The target is holo-[acyl-carrier-protein] synthase from a Candidatus Acetothermia bacterium. The site on it is mostly helix and loop, with aromatic and aliphatic side chains lying among charged ones, and the binder is a nanobody.

Target sequence: MTQIGIDAVEVTRMKEVCSRRGDRFLYRVFTHAEVDYAFRARGDRRFERLAGRFALKEALIKAWGRGIPFSEIEVENDPAGRPVVRCRRVRGRITASLTHTRRLAVGCVLLETEVTSSPPCRSG

Starting nanobody: QVQLVESGGGLVQAGGSLRLSCAASGFTFSKRIMGWYRQAPGKQRELVAAITISGATLYADFVEGRFTISRGNAKNTVYLQMNSLSVEDTAVYYCATIPVARGEDPNEYWGQGTQVTVSS

Predicted complex (target, then binder):
């Protein structure tokens, strides 16, 4: 089975949430490694990086079709700089792609799961 | 018992400098992201600067290169050097931990705050 998820995140909204801290947003969403990766950029590119991580996590949740706590999803970069999305709860191959501008990050996840031997789904 | 104690606030003339310190105890300081926040009367609390466990930093736009966050892990202390202060910087400044996903402690700890007042 192949499932696709896509999500877009406005960089300005990410910046606003991080700047006004009234809740535990970073705790709910990002790991130490993800925050460190973002903060190593300069200026507003920090928020582009956070927006990208968030968009990929949302895209995985959409592709999975069920809730996953953001803290269970981790986004890394491979040596070529491409995003890698990991989640122990999700069985299958996760392929990810990310693009962004200064204003918008768009994450896409392809989820390939093993063909199940469960009973076929029946209409009605 | 977690404690965060700010010091170094006070009254300063515009164009002046202050150095804030926040002494921490009751947790593993070197494993926590630390931040400085401020709240002016009638305004929402806002992030001023943050520093990760590896020393990477984030600054709010209004800082405009005037402030520097740093940390001394051996002294369990986070600092905010504030230069070129203006009246708009008048606020109570808070030191806080910034929790992250899969972090050791999910709690957000706050100091009591230190007043910074900039006169023209």
């Amino acid at each position: 089975m192949t499932q696709i998820g896509i999500d877009a995140v406005e960089v300005t909204r990410m910046k606003e949430v991080c700047s006004r801290r009234g809740d535990r947003f970073l705790y709910r969403v990002f790991t130490h490694a993800e925050v460190d990766y973002a903060f190593r950029a300069r200026g507003d590119r920090r928020f582009e990086r956070l927006a990208g991580r968030f968009a990929l996590k949302e895209a995985l949740i959409k592709a999975w079709g069920r809730g996953i706590p953001f803290s269970e999803i981790e986004v890394e970069n491979d040596p070529a700089g491409r995003p890698v999305v990991r989640c122990r709860r999700v069985r299958g191959r996760i392929t990810a792609s990310l693009t962004h501008t200064r204003r918008l990050a768009v994450g896409c996840v392809l989820l390939e799961t093993e063909v199940t031997s469960s009973p076929p789904c029946r209409s009605g | 018992q977690v404690q965060l104690v700010e010091s170094g606030g006070g009254l300063v003339q515009a164009g002046g400098s202050l150095r804030l310190s926040c002494a921490a105890s009751g947790f593993t300081f070197s494993k926590r992201i630390m931040g400085w926040y401020r709240q002016a009367p009638g305004k929402q609390r806002e992030l001023v600067a943050a520093i990760t466990i590896s020393g990477a930093t984030l600054y709010a736009d209004f800082v405009e290169g005037r402030f520097t966050i740093s940390r001394g892990n051996a002294k369990n202390t986070v600092y905010l050097q504030m230069n070129s202060l203006s009246v708009e910087d008048t606020a109570v400044y808070y030191c806080a931990t910034i929790p992250v996903a899969r972090g050791e402690d999910p709690n957000e700890y706050w100091g009591q705050g230190t007043q910074v007042t900039v006169s023209s």

Every structure and binding outcome here is a computer prediction, not a measurement. Residues are numbered sequentially along each chain, not by an antibody scheme. Each design makes one swap in the parent, meaning the best nanobody so far.

Relative to the starting nanobody, is the S54D variant a tighter or a looser binder?

Prediction: Looser. The binder's Ser54, in CDR2, hydrogen bonds to the target's Asp36 and Arg40, whereas the aspartate variant cannot be placed with confidence. A hydroxyl can both donate and accept hydrogen bonds. A carboxylate might suit Arg40, but it probably repels Asp36. Serine stays.

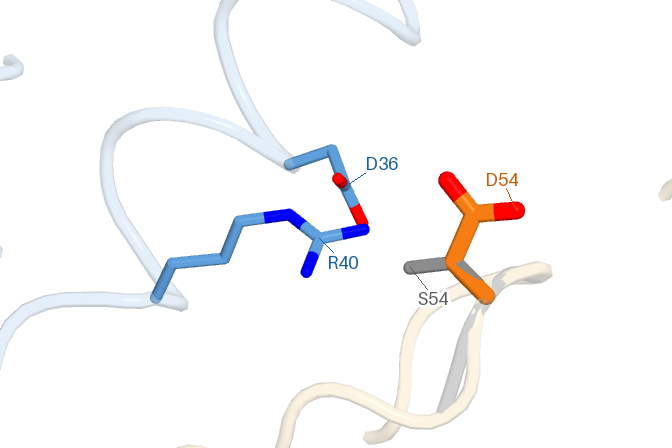
S54D laid onto the parent's pose beside Asp36 and Arg40, with the old side chain gray, the new one orange and target residues blue. The close-ups each come from a single predicted structure, whose polar contacts are dashed; a bond that most other predictions lack is treated as absent in the text.

Is P99V something I'd regret ordering, binding-wise?

Prediction: Not really; binding is about the same. In CDR3, Pro99 rests on the target's Tyr27, while valine lies against Arg28. The binder's Ala101 and Pro106 lose their contacts with Tyr27, but its Ile98 now meets that ring. Pro106 also gains a backbone hydrogen bond to target Arg28, and binder Glu108 a salt bridge to target Arg24. These exchanges seem to cancel, and the parent is kept.

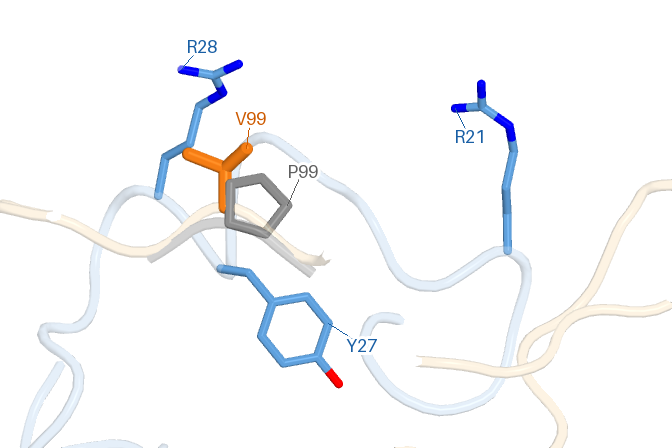
P99V with the target's Arg21, Tyr27 and Arg28.

Does R102Q make this nanobody a better binder?

Prediction: No, a worse one. Arg102 of CDR3 lies against the target's Thr31, hydrogen bonds to the backbone of Ser71 and Glu72, and forms a salt bridge with Glu74. No reliable arrangement emerges for glutamine, which presumably lacks the reach and charge to serve all these partners. Arginine remains.

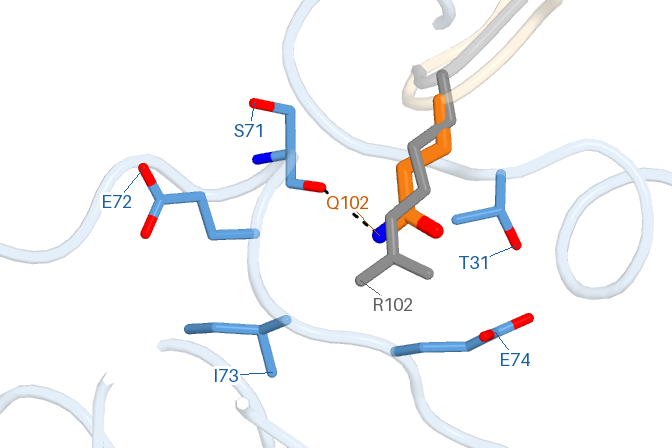
R102Q with the target's Thr31 and Ser71 through Glu74.

Is binding to the target diminished in the I33M variant?

Prediction: No; it is enhanced. In CDR1, Ile33 touches the target's His32 and Val35. Methionine keeps Val35 and trades His32 for Phe39, while the binder's Thr52 also gains contact with Val35. A longer, unbranched side chain may settle more easily onto this hydrophobic patch, and sulfur often pairs well with aromatic rings. This design becomes the parent.

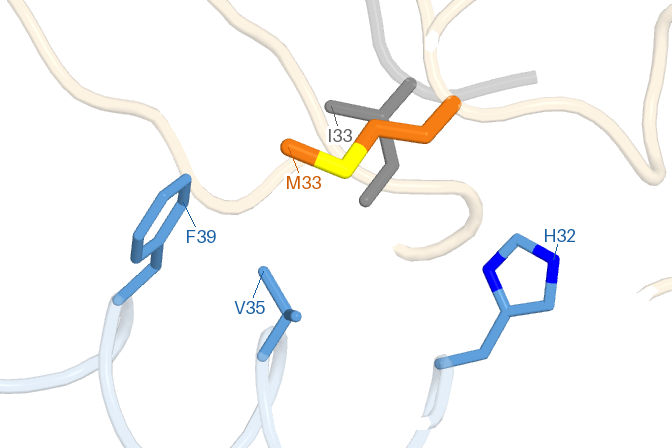
I33M with the target's His32, Val35 and Phe39.

Would one anticipate the T52S variant to bind less well than the parent?

Prediction: Yes, much weaker binding is anticipated. Thr52 of CDR2 hydrogen bonds to the target's Asp36 and nestles against Val35 and Phe39. Serine keeps the hydroxyl and lacks only a methyl group, yet yields no convincing complex. That methyl may both supply packing and hold the hydroxyl in position. The swap is dropped.

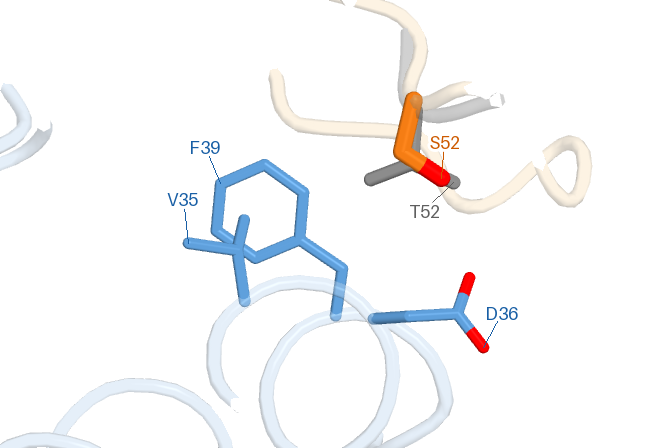
T52S overlaid on the parent's pose, with target Val35, Asp36 and Phe39.

How would binding shift if the nanobody took on I98Q?

Prediction: It would likely weaken sharply. In the current parent, Ile98 of CDR3 leans on the target's Tyr27. With glutamine the binding geometry is uncertain, but a polar amide is plausibly a poor substitute for hydrocarbon against that ring, or in supporting the loop. Isoleucine is retained.

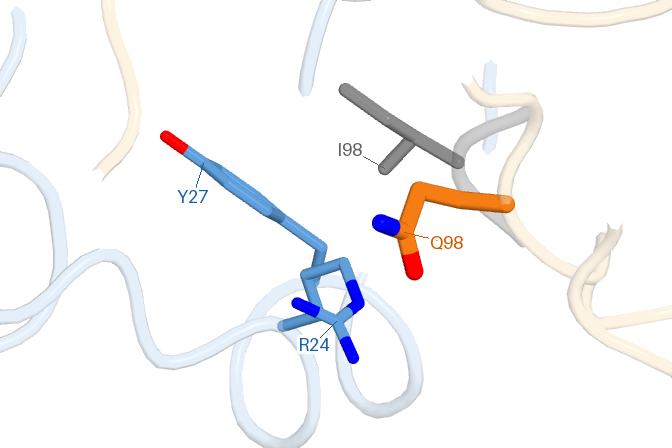
I98Q laid onto the parent's pose, with target Arg24 and Tyr27.

Relative to the parent, is the T52Q variant a tighter or a looser binder?

Prediction: Far looser. Glutamine could in principle replace the hydrogen bond from the binder's Thr52 to the target's Asp36, but the variant finds no dependable placement. Its amide sits farther from the backbone and may overshoot the space beside Val35 and Phe39. As with serine, the ability to hydrogen bond seems insufficient, and threonine stays.

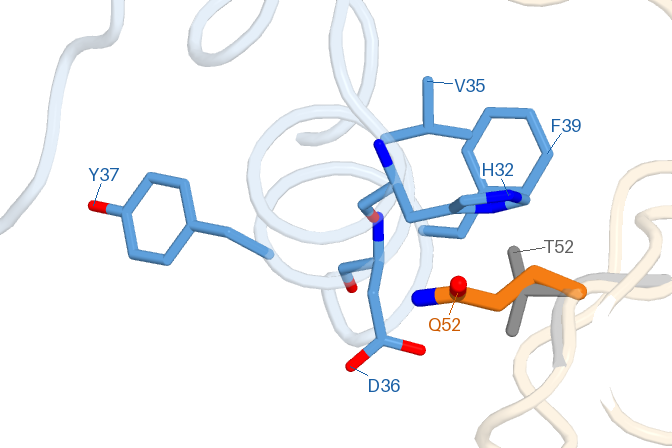
T52Q overlaid on the parent's pose, with target His32, Val35, Asp36, Tyr37 and Phe39.

Would I regret ordering T57S, as far as binding goes?

Prediction: No, it improves binding. Residue 57 of CDR2 hydrogen bonds through its backbone to the target's Arg46, whether it is threonine or serine, so the contacts do not explain the gain. Perhaps removing a branch next to the backbone lets the loop relax. T57S joins I33M in the parent.

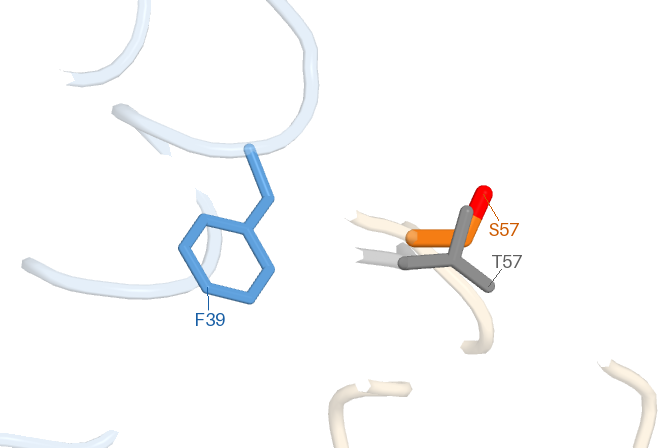
T57S with the target's Phe39.

Does P99W make for a better binder?

Prediction: No, a much worse one. The parent's Pro99 sits against the target's Tyr27, and their backbones share a hydrogen bond. Tryptophan leaves no trustworthy picture of the complex. Since valine is tolerated here, the likelier trouble is the bulk of the indole rather than the loss of proline's rigidity. Proline is kept.

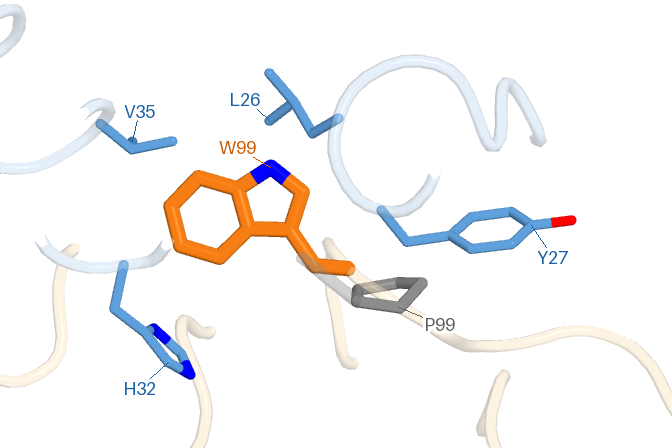
P99W laid onto the parent's pose, with target Leu26, Tyr27, His32 and Val35.

Is binding diminished in the G103D variant?

Prediction: No; it is strengthened. Gly103 of CDR3 has no lasting contact with the target, whereas aspartate lies against the target's His32 and hydrogen bonds to it. A carboxylate is a good acceptor for an imidazole NH, so the swap appears to put an idle position to work. It is carried forward.

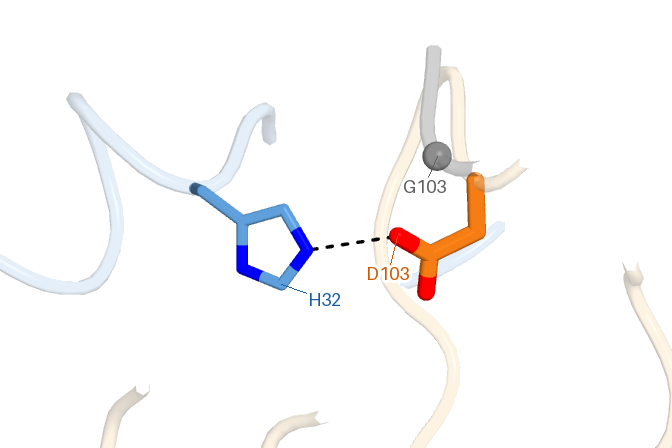
G103D with the target's His32.

Should we expect the S57D variant to bind less well than the parent?

Prediction: No, comparable binding is expected. The binder's Asp57 keeps the backbone hydrogen bond to the target's Arg46 and adds a salt bridge with it. Pairing charges means stripping some water from both, which may cost about as much as this bridge returns. The parent keeps serine.

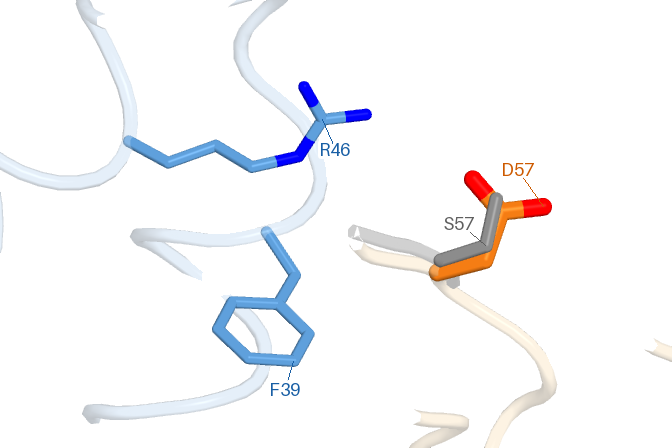
S57D with the target's Phe39 and Arg46.

How would binding change if the nanobody took on L58G?

Prediction: It would probably not shift. Leu58 of CDR2 covers the target's Phe39, Arg46 and Phe47, while glycine only grazes the first two. However, the binder's Ala50 now meets Phe39, and the backbone hydrogen bond to Arg46 passes from binder Ser57 to Tyr59. This resettling may make up for the missing side chain. With no gain, the parent stands.

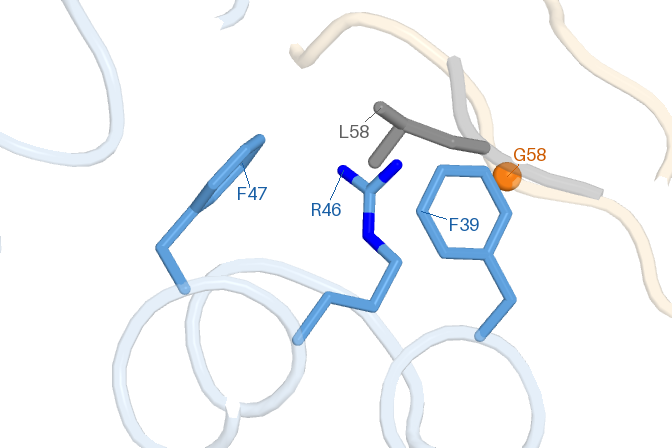
L58G with the target's Phe39, Arg46 and Phe47.

Compared with the parent, does the T52F variant bind more tightly or more loosely?

Prediction: Far more loosely. Phenylalanine reaches the target's Tyr27, Val35 and Phe39, but gives up threonine's hydrogen bond to Asp36. The binder's Met33 also loses Val35 and Phe39, as though crowded out. Elsewhere, binder Arg45 leaves target Arg21, and binder Arg102 gains a hydrogen bond to the backbone of target Glu72. Taken with serine and glutamine, this suggests that the position needs both threonine's hydroxyl and its compact, branched shape. The swap is set aside.

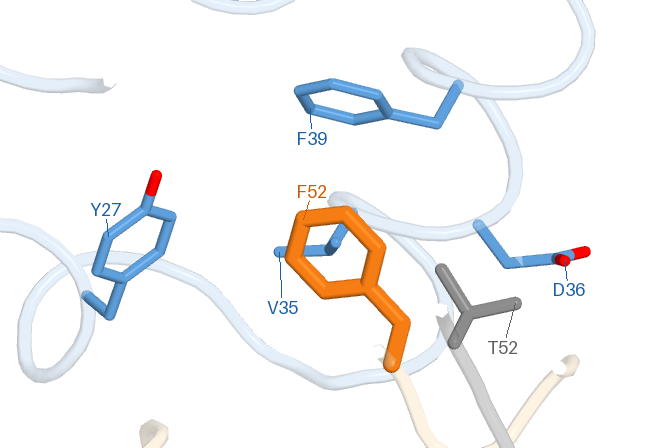
T52F with the target's Tyr27, Val35, Asp36 and Phe39.

Is D103I a swap I'd regret ordering?

Prediction: Probably; binding gets much worse. Isoleucine still touches the target's His32 but cannot hydrogen bond to it as the binder's Asp103 does. Packing is also lost between binder Arg45 and target Arg21, and between binder Leu58 and target Arg46. The histidine seems to call for a polar partner, beyond mere contact, and aspartate stays.

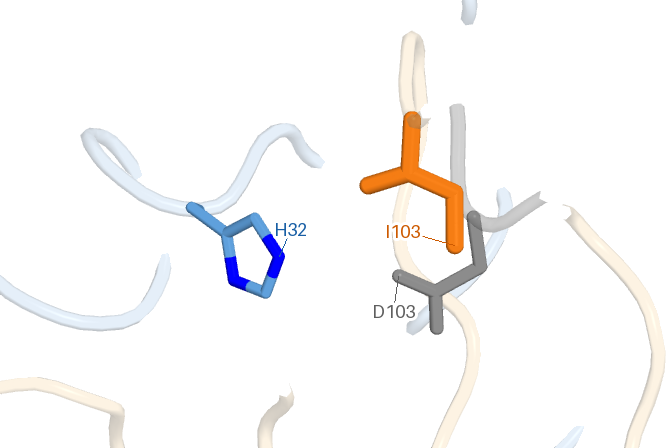
D103I with the target's His32.

Does L58I make this nanobody a better binder?

Prediction: No, a worse one. Of leucine's three target partners, isoleucine keeps only Phe39. The binder also loses the hydrogen bond from its Ser57 to Arg46, the salt bridge from its Asp61 to Lys15 and the packing of its Arg45 against Arg21, although its Arg102 gains a hydrogen bond to the Glu72 backbone. Because glycine is tolerated, lost side-chain packing is unlikely to be the whole cause; branching next to the backbone may nudge the interface out of register. Leucine remains.

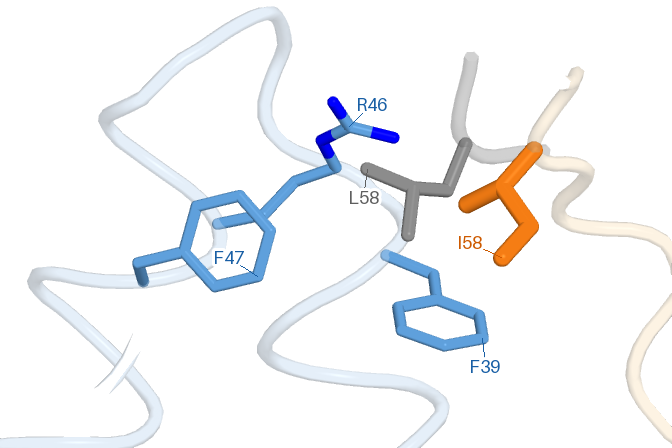
L58I with the target's Phe39, Arg46 and Phe47.

Is binding to the target diminished in the R102Y variant?

Prediction: Yes, greatly. The parent's Arg102 contacts the target's Thr31, hydrogen bonds to the Ser71 backbone and pairs with Glu74. The tyrosine variant has no well-defined binding mode. Like glutamine, tyrosine is uncharged, which again points to a need for a long, positive side chain. The parent is unchanged.

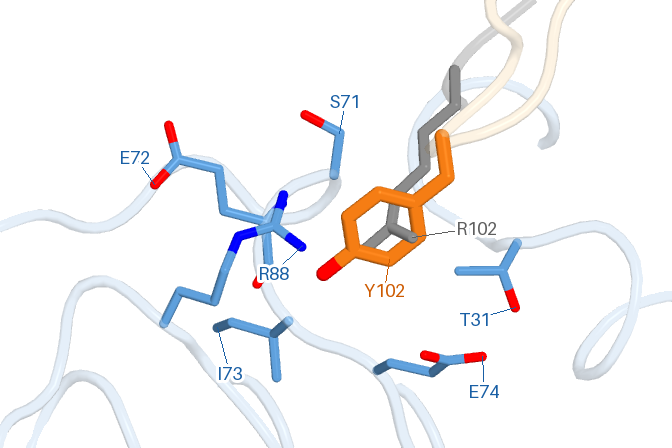
R102Y with the target's Thr31, Ser71 through Glu74, and Arg88.

The best design overall is I33M+T57S+G103D. Its interface is modelled with confidence, and it is predicted to bind far better than the starting nanobody.

Final nanobody: QVQLVESGGGLVQAGGSLRLSCAASGFTFSKRMMGWYRQAPGKQRELVAAITISGASLYADFVEGRFTISRGNAKNTVYLQMNSLSVEDTAVYYCATIPVARDEDPNEYWGQGTQVTVSS

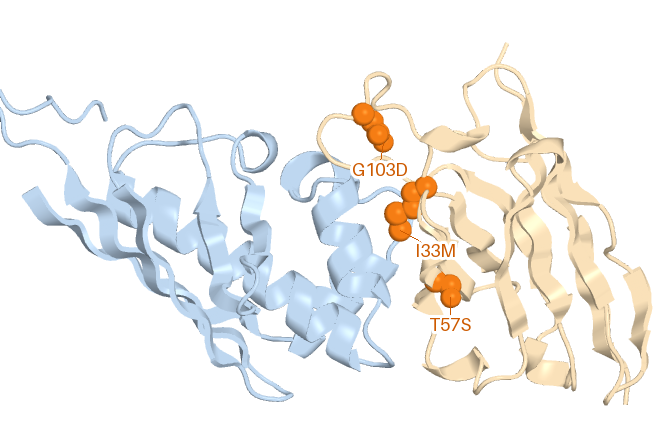
The final complex, with the target pale blue, the binder pale orange and the side chains that differ from the start as orange spheres.

What, then, does this target want from a binder? The predictions favor an interface carried by CDR2 and CDR3, with help from CDR1. Against the target's Val35 and Phe39, they favor a flexible hydrophobic methionine at binder position 33 and a threonine at 52, whose hydroxyl joins that of Ser54 in bonding to target Asp36. In CDR3, they favor a hydrophobic residue at 98 and a compact one at 99 near target Tyr27, arginine at 102 for target Glu74, and aspartate at 103 for target His32. The binder's Ala101 adds backbone hydrogen bonds, though no swap tests it.

There is more latitude at binder position 57, where serine and aspartate do equally well, and at 58, where leucine and glycine do. The predictions disfavor branching next to the backbone at those two positions, every replacement tried for Thr52, an acid at 54, glutamine at 98, a bulky ring at 99, loss of the positive charge at 102, and a purely hydrophobic side chain at 103.